Biochemist: The target is the CRISPR-associated endoribonuclease Cas2 from Bacillaceae: MRSEMLQRKYYLICYDIENTKKRNKLAKWLLNYGIRVQKSVFEAYLSERDLEEMMQGAKPFIENGDSLRVYELTSEAYRNKRVIGEQLDYLPWENVII

The starting antibody Fv is: VH: QVQLQESGAELVRPGASVKLSCKASGYTFTSFNINWVKQRPGQGLEWIGNIDPSNGKTNYNQKFKDKATLTVDKSSNTAYIQLSSPTSEDSAVYYCTRMTPRQNYWGQGTTLTVSA VL: DIQLTQSPALMSASPGEKVTMTCSASSSVNIDYWYQQKPRSSPKPWIYLFLPRASGVPARFSGSGSGTSYSLTISSMEAEDAATYYCQQDDSYPVTFGGGTKLELK

This is the structural model for those sequences.
Amino acid sequence: MRSEMLQRKYYLICYDIENTKKRNKLAKWLLNYGIRVQKSVFEAYLSERDLEEMMQGAKPFIENGDSLRVYELTSEAYRNKRVIGEQLDYLPWENVII
Amino acid sequence: QVQLQESGAELVRPGASVKLSCKASGYTFTSFNINWVKQRPGQGLEWIGNIDPSNGKTNYNQKFKDKATLTVDKSSNTAYIQLSSPTSEDSAVYYCTRMTPRQNYWGQGTTLTVSA
Amino acid sequence: DIQLTQSPALMSASPGEKVTMTCSASSSVNIDYWYQQKPRSSPKPWIYLFLPRASGVPARFSGSGSGTSYSLTISSMEAEDAATYYCQQDDSYPVTFGGGTKLELK
């Protein structure tokens, strides 16, 4: 149980926030946890502890009609993504070997 | 701009309790833990513990549990470390840091000298 | 406690040489940061897990590893790279640091 809580996993974080100031603050908050790959999309590689902290700190920026969605990705799904245009890598250095 | 400004150097005698400070600016103080790190001259880094400024909850390295007390003052955005019964082994540079998975900020360090 | 063992403790390199130093963990962890520290200065975040160039760190620095074995590589040594380098994990409390690798200019 505790060893599973130490394991990091890949996450896709997407949000739709109407208020511009809160949206910018949420983006600034998420930079502590992941990389911004699109205007409202982040990718992250986090432990369960860090994920929970990220989600708790995001709550103040979410109002009625807004949402933040977090999708857990398998390592395979993350590795096999396809990109057209600008690419930002988030992979741990040796993930390329797998 | 995130800044952690630590208090000035301290010279104390053995046994005289001492309290070092770390003033945070440029971000919402209650949103991030403050960590404290010790570095003795010519030696490596040791994590002392951290504190959540929103509620005062602490995590201590077992080595420092009876030596260090971490507190915060939310009204002044300041974190504190108090060292009880200092000895020469407590002579070191003490850093405050804000650590997150992708962003890490360090204070400039406070030199504590404990001498007779 | 997760022990991080850095090797070598001390090394020298001439300008232009490739430098590699290692950080070995007593159990599987993610290394959150590598720090560079020069005398009389606080440690500076140098390599974090994924984007050394995004942090303003010269492109000659890179990091690799997973599980229990991590490395920091300088593709071509420069004089300003002389410093002590520390690895850090924050997956498990207590937060621990490696003992450091002191890199000197030969």

Structural biologist: Every structure and binding outcome here comes from computation, not experiment.

Biochemist: Numbering each chain sequentially, what does VH S31N do?

Structural biologist: VH Ser31 rests against target Trp29. With asparagine, predicted binding is far weaker, and no reliable pose emerges. The larger amide may fit poorly beside the indole ring.

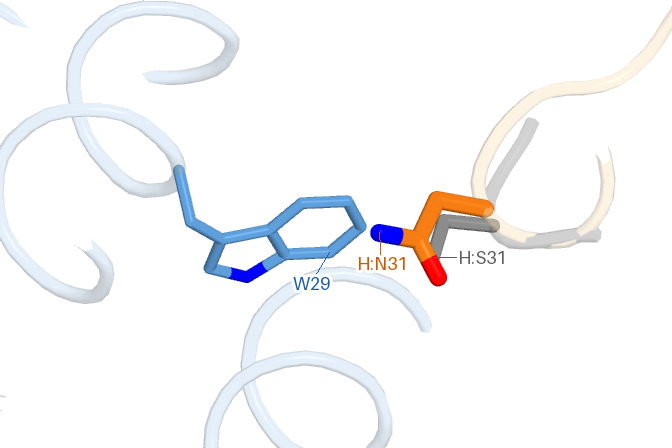
VH S31N near target Trp29, overlaid on the parent's pose, with the old side chain gray, the new one orange and the target blue. Here and below, any dashes link polar atoms that lie close in one sampled model; the discussion ignores those that don't recur across predictions.

Biochemist: What about VL D32L+F50Y+D90A?

Structural biologist: VL Asp32 and Asp90 form salt bridges with target Arg8 and Arg49 respectively, while VL Phe50 lies against target Tyr45, Tyr90, Leu91 and Pro92. Predicted binding weakens sharply, leaving the placement uncertain. Removing two partners for arginines is a plausible cause, though the added hydroxyl could contribute.

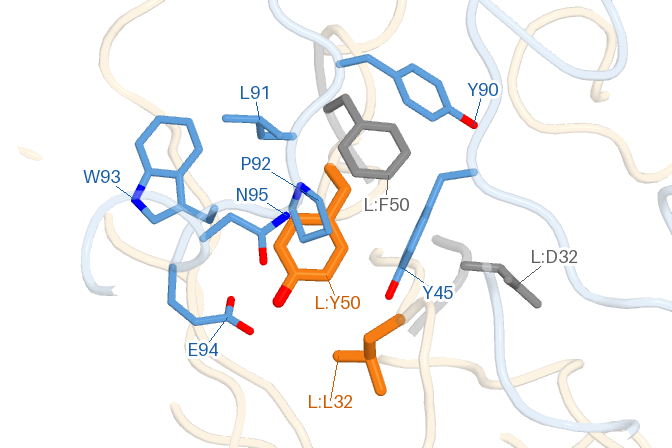
VL F50Y and D32L, overlaid on the parent's pose, with target Tyr45, Tyr90, Leu91 and Pro92.

Biochemist: And VH F32T+R102S with VL D91E?

Structural biologist: VH Phe32 touches target Trp29 and Asn32. VH Arg102 lies along target Asn32, Tyr33 and Gly34, bonding backbone to backbone with Asn32, and VL Asp91 pairs with target Arg8. This gives much weaker predicted binding and no dependable model. Shrinking two large side chains may remove too much packing.

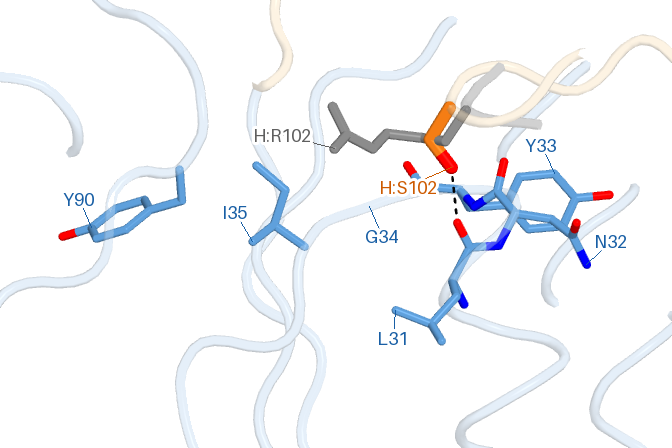
VH R102S with target Asn32, Tyr33 and Gly34.

Biochemist: How does VH T100L+P101V with VL D90F fare?

Structural biologist: VH Thr100 hydrogen-bonds to the backbone of target Asn32, VH Pro101 meets target Tyr33, Leu46 and Asp50, and VL Asp90 holds target Arg49. Predicted binding is far weaker, with the pose unresolved. A hydroxyl, a loop-stiffening ring and a charge vanish together, and any could matter.

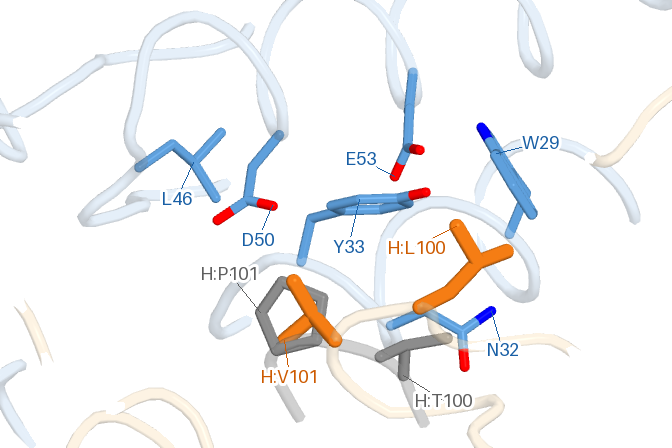
VH P101V and T100L with target Asn32, Tyr33, Leu46 and Asp50.

Biochemist: What happens with VL P52R+S92A?

Structural biologist: VL Pro52 has no consistent contact, and VL Ser92 only grazes target Leu6. Predicted binding falls steeply, and the Fv cannot be placed reliably. Such sparse contacts don't explain the loss.

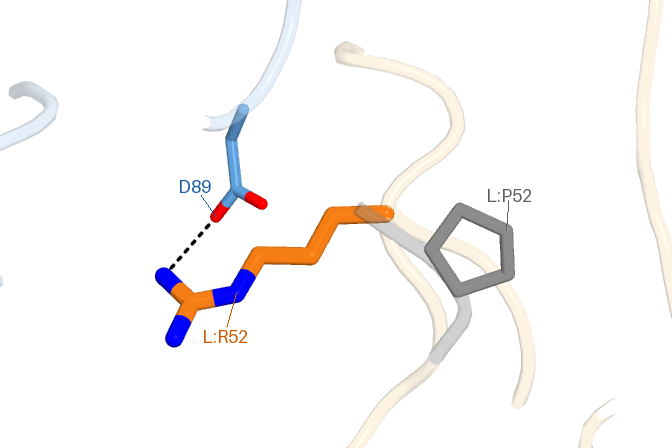
VL P52R with target Asp89.

Biochemist: And VL N30E+L51Y+S92A?

Structural biologist: VL Asn30 leans on target Arg8, while VL Leu51 and Ser92 brush target Ile35 and Leu6. Much weaker binding is predicted, again without a trustworthy pose. Tyrosine might crowd the interface, but its effect isn't separable from the others.

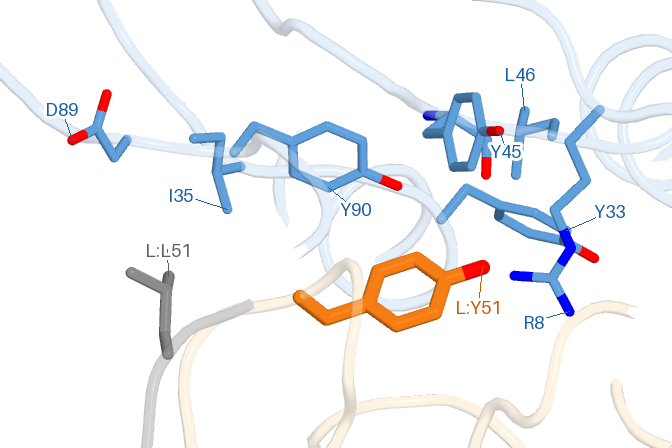
VL L51Y, overlaid on the parent's pose, with target Ile35, Tyr45 and Tyr90.

Biochemist: What does VL Y93F do alone?

Structural biologist: VL Tyr93 packs against target Arg49. Predicted binding is essentially unchanged, so the starting design remains the parent. The pose shifts, phenylalanine finds no lasting contact, and VL Phe50 leaves target Pro92. The hydroxyl seems dispensable in this parent.

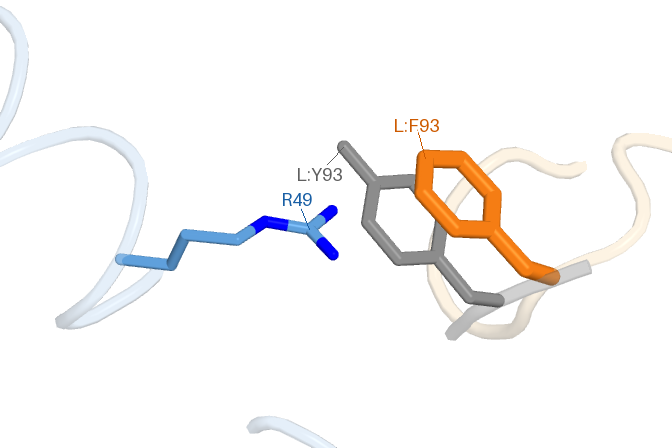
VL Y93F with target Arg49.

Biochemist: What about VH F32I with VL P52R+D91N?

Structural biologist: VH Phe32 contacts target Trp29 and Asn32, VL Pro52 has no regular partner, and VL Asp91 forms a salt bridge with target Arg8. Predicted binding is stronger, making this the parent.

In a shifted pose, VH Ile32 keeps Trp29, VL Arg52 reaches target Val96, and VL Asn91 bonds backbone to backbone with target Leu6. VL Ile2 gains target Met5, while VL Asn30 loses Arg8. New contacts near both ends of the target may outweigh the lost salt bridge. P52R also appeared in a much weaker prediction, so context evidently matters.

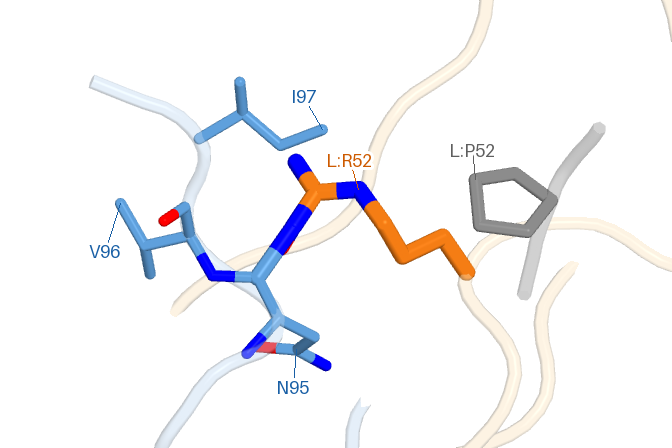
VL P52R with target Asn95, Val96 and Ile97.

Biochemist: From there, how does VH R98E+P101W with VL R52D fare?

Structural biologist: In the starting model, VH Arg98 hydrogen-bonds to target Asn32 and VH Pro101 sits against target Tyr33, Leu46 and Asp50. VL Arg52 now touches target Val96. Predicted binding is far weaker, and no convincing pose forms. Two charge reversals and a bulky indole offer several possible causes.

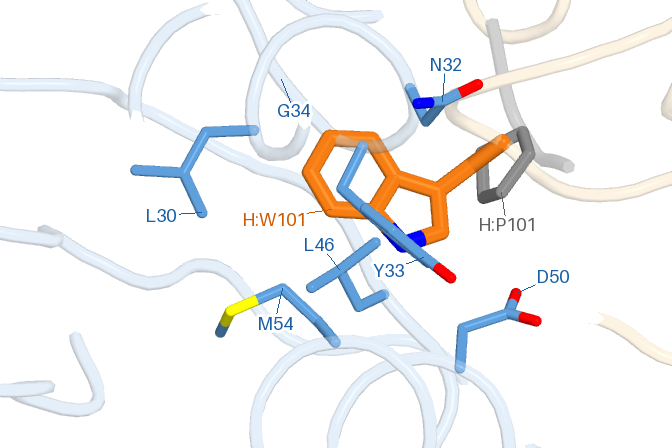
VH P101W, overlaid on the parent's pose, with target Tyr33, Leu46 and Asp50.

Biochemist: And VH Q103R?

Structural biologist: VH Gln103 rests on target Asn32. Predicted binding stays about level, and the parent stands. Arginine keeps that contact and reaches target Leu31, but VH Thr100 loses its hydrogen bond to Asn32, perhaps cancelling the gain.

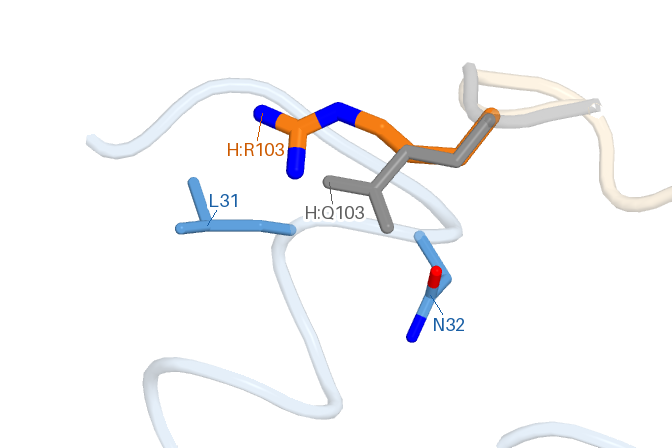
VH Q103R with target Leu31 and Asn32.

Biochemist: What if the step is VH N33H+Q103R with VL V29I?

Structural biologist: VH Asn33 skims target Glu53, VH Gln103 meets target Asn32, and VL Val29 touches target Met5. Stronger binding is predicted, and all three carry forward.

VH His33 packs against target Arg49 and makes two hydrogen bonds with Glu53, one involving backbone. VH Arg103 stays on Asn32, while VL Ile29 has no stable contact. VH Thr100 gains target Tyr33 and VL Tyr93 gains target Leu6, though Thr100's bond to Asn32, VL Asp90's backbone bond to Arg49 and VL Ile2's Met5 contact disappear. Histidine, offering both a flat ring and polar nitrogens, plausibly helps, but no variant isolates it.

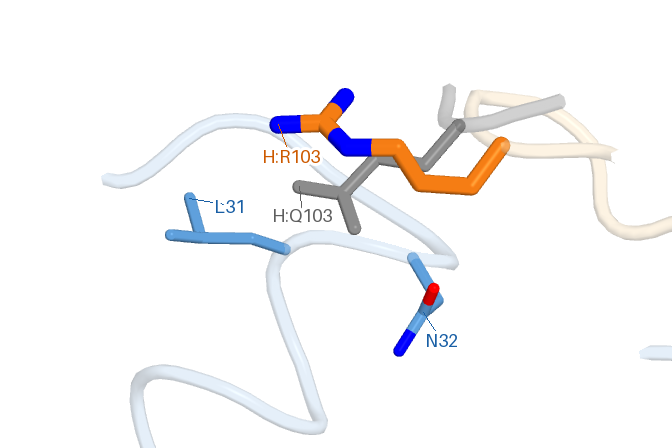
VH Q103R with target Leu31 and Asn32.

Biochemist: What comes of VL S92A+V95I?

Structural biologist: VL Ser92 lightly touches target Ser3 and Leu6, and VL Val95 has no persistent contact. Predicted binding strengthens, giving a new parent. VL Ala92 packs against target Met5 and VL Ile95 grazes target Arg49, although VL Asp90 now sits near the like-charged target Asp50. Extra nonpolar contact may help, but S92A also featured in two much weaker predictions, so it isn't a general fix.

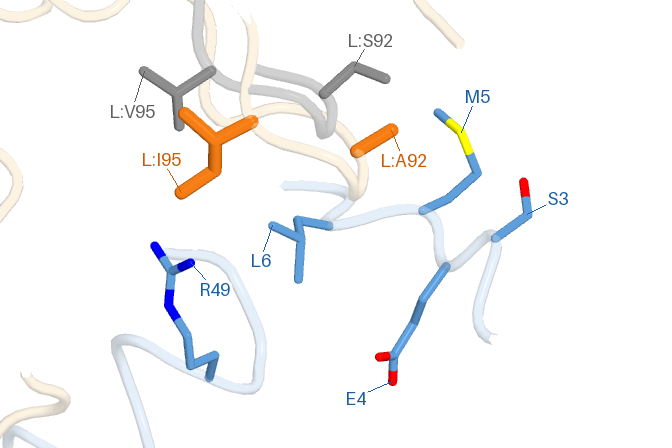
VL S92A and V95I with target Ser3, Met5, Leu6 and Arg49.

Biochemist: And VL Y93T?

Structural biologist: VL Tyr93 now packs against target Glu4 and Leu6, shares a backbone hydrogen bond with Glu4, and hydrogen-bonds to target Arg49. With threonine, predicted binding is far weaker.

Threonine holds no steady contact, the pose moves, and VH His33 loses target Arg49 and Glu53. Gains elsewhere, including VL Asn91 bonding to target Arg8, don't compensate. Since phenylalanine was tolerated in an earlier parent, the large ring probably matters most.

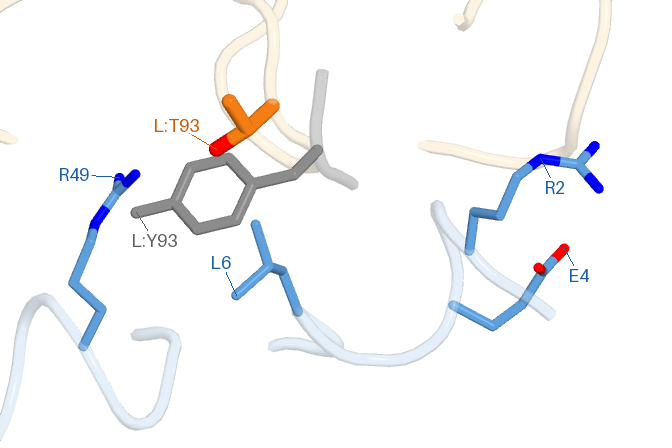
VL Y93T with target Glu4, Leu6 and Arg49.

Biochemist: How about VL F50L+D90Y?

Structural biologist: VL Phe50 lies against target Tyr45 and Trp93. VL Asp90 has a backbone hydrogen bond with target Arg8 and a salt bridge with Arg49, close to Asp50. Predicted binding is weaker, so the parent stays.

VL Leu50 keeps both aromatic neighbors, and VL Tyr90 packs against Arg49 and hydrogen-bonds with it and Asp50. Other contacts rearrange, with VH His33 losing its packing on Arg49 and VL Tyr93 leaving target Leu6. The salt bridge may be worth more than relieving the repulsion, though leucine could share the blame.

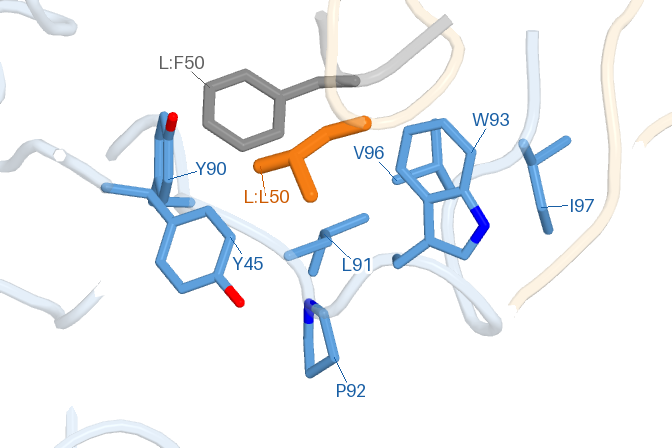
VL F50L with target Tyr45 and Trp93.

Biochemist: What does VL R52G do?

Structural biologist: VL Arg52 packs against target Pro92 and Trp93 and hydrogen-bonds to Pro92's backbone. Predicted binding is stronger, and glycine is kept. It makes no regular contact itself, but VL Leu49 gains target Val96, and VL Asn30 and Phe50 engage target Arg8. Removing the side chain may let its neighbors settle closer.

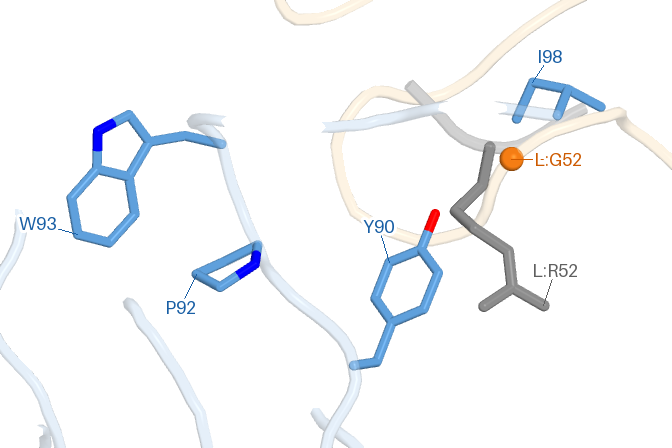
VL R52G with target Pro92 and Trp93.

Biochemist: Which design is best overall?

Structural biologist: That one, with a confidently modelled interface and far stronger predicted binding than the start. It carries VH F32I+N33H+Q103R and VL V29I+P52G+D91N+S92A+V95I: VH: QVQLQESGAELVRPGASVKLSCKASGYTFTSIHINWVKQRPGQGLEWIGNIDPSNGKTNYNQKFKDKATLTVDKSSNTAYIQLSSPTSEDSAVYYCTRMTPRRNYWGQGTTLTVSA VL: DIQLTQSPALMSASPGEKVTMTCSASSSINIDYWYQQKPRSSPKPWIYLFLGRASGVPARFSGSGSGTSYSLTISSMEAEDAATYYCQQDNAYPITFGGGTKLELK

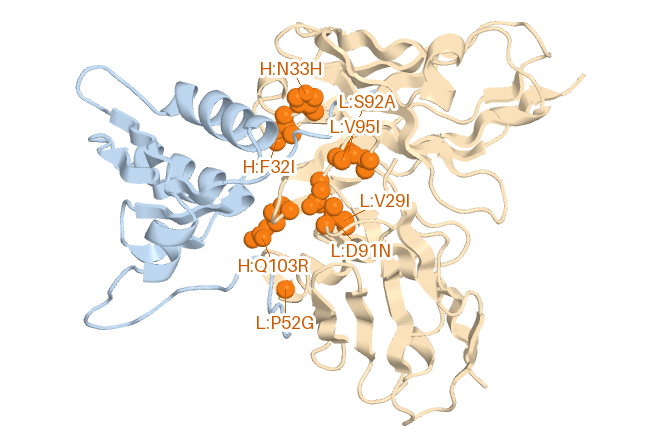
The final complex, with the target pale blue, the binder pale orange and side chains differing from the start as orange spheres.

Biochemist: So what does this target want from a binder?

Structural biologist: On VH, the predictions favor small Ser31 and nonpolar Ile32 against target Trp29, and His33 between target Arg49 and Glu53. They favor keeping VH Arg98, Thr100, Pro101 and Arg102, which surround target Asn32 and Tyr33 with hydrogen bonds and packing.

On VL, they favor acidic Asp32 and Asp90 opposite target Arg8 and Arg49, with Asn30 also bonding to Arg8. Hydrophobic VL Leu49 and Phe50 suit the patch of target Tyr45, Trp93 and Val96, alongside glycine at VL 52, and VL 93 appears to need an aromatic ring.

The clearest things to avoid are asparagine at VH 31 and threonine at VL 93, each predicted to be very costly alone. Removing those VL acids or rebuilding VH 98 to 102 also looks risky, although that evidence comes only from combined mutations.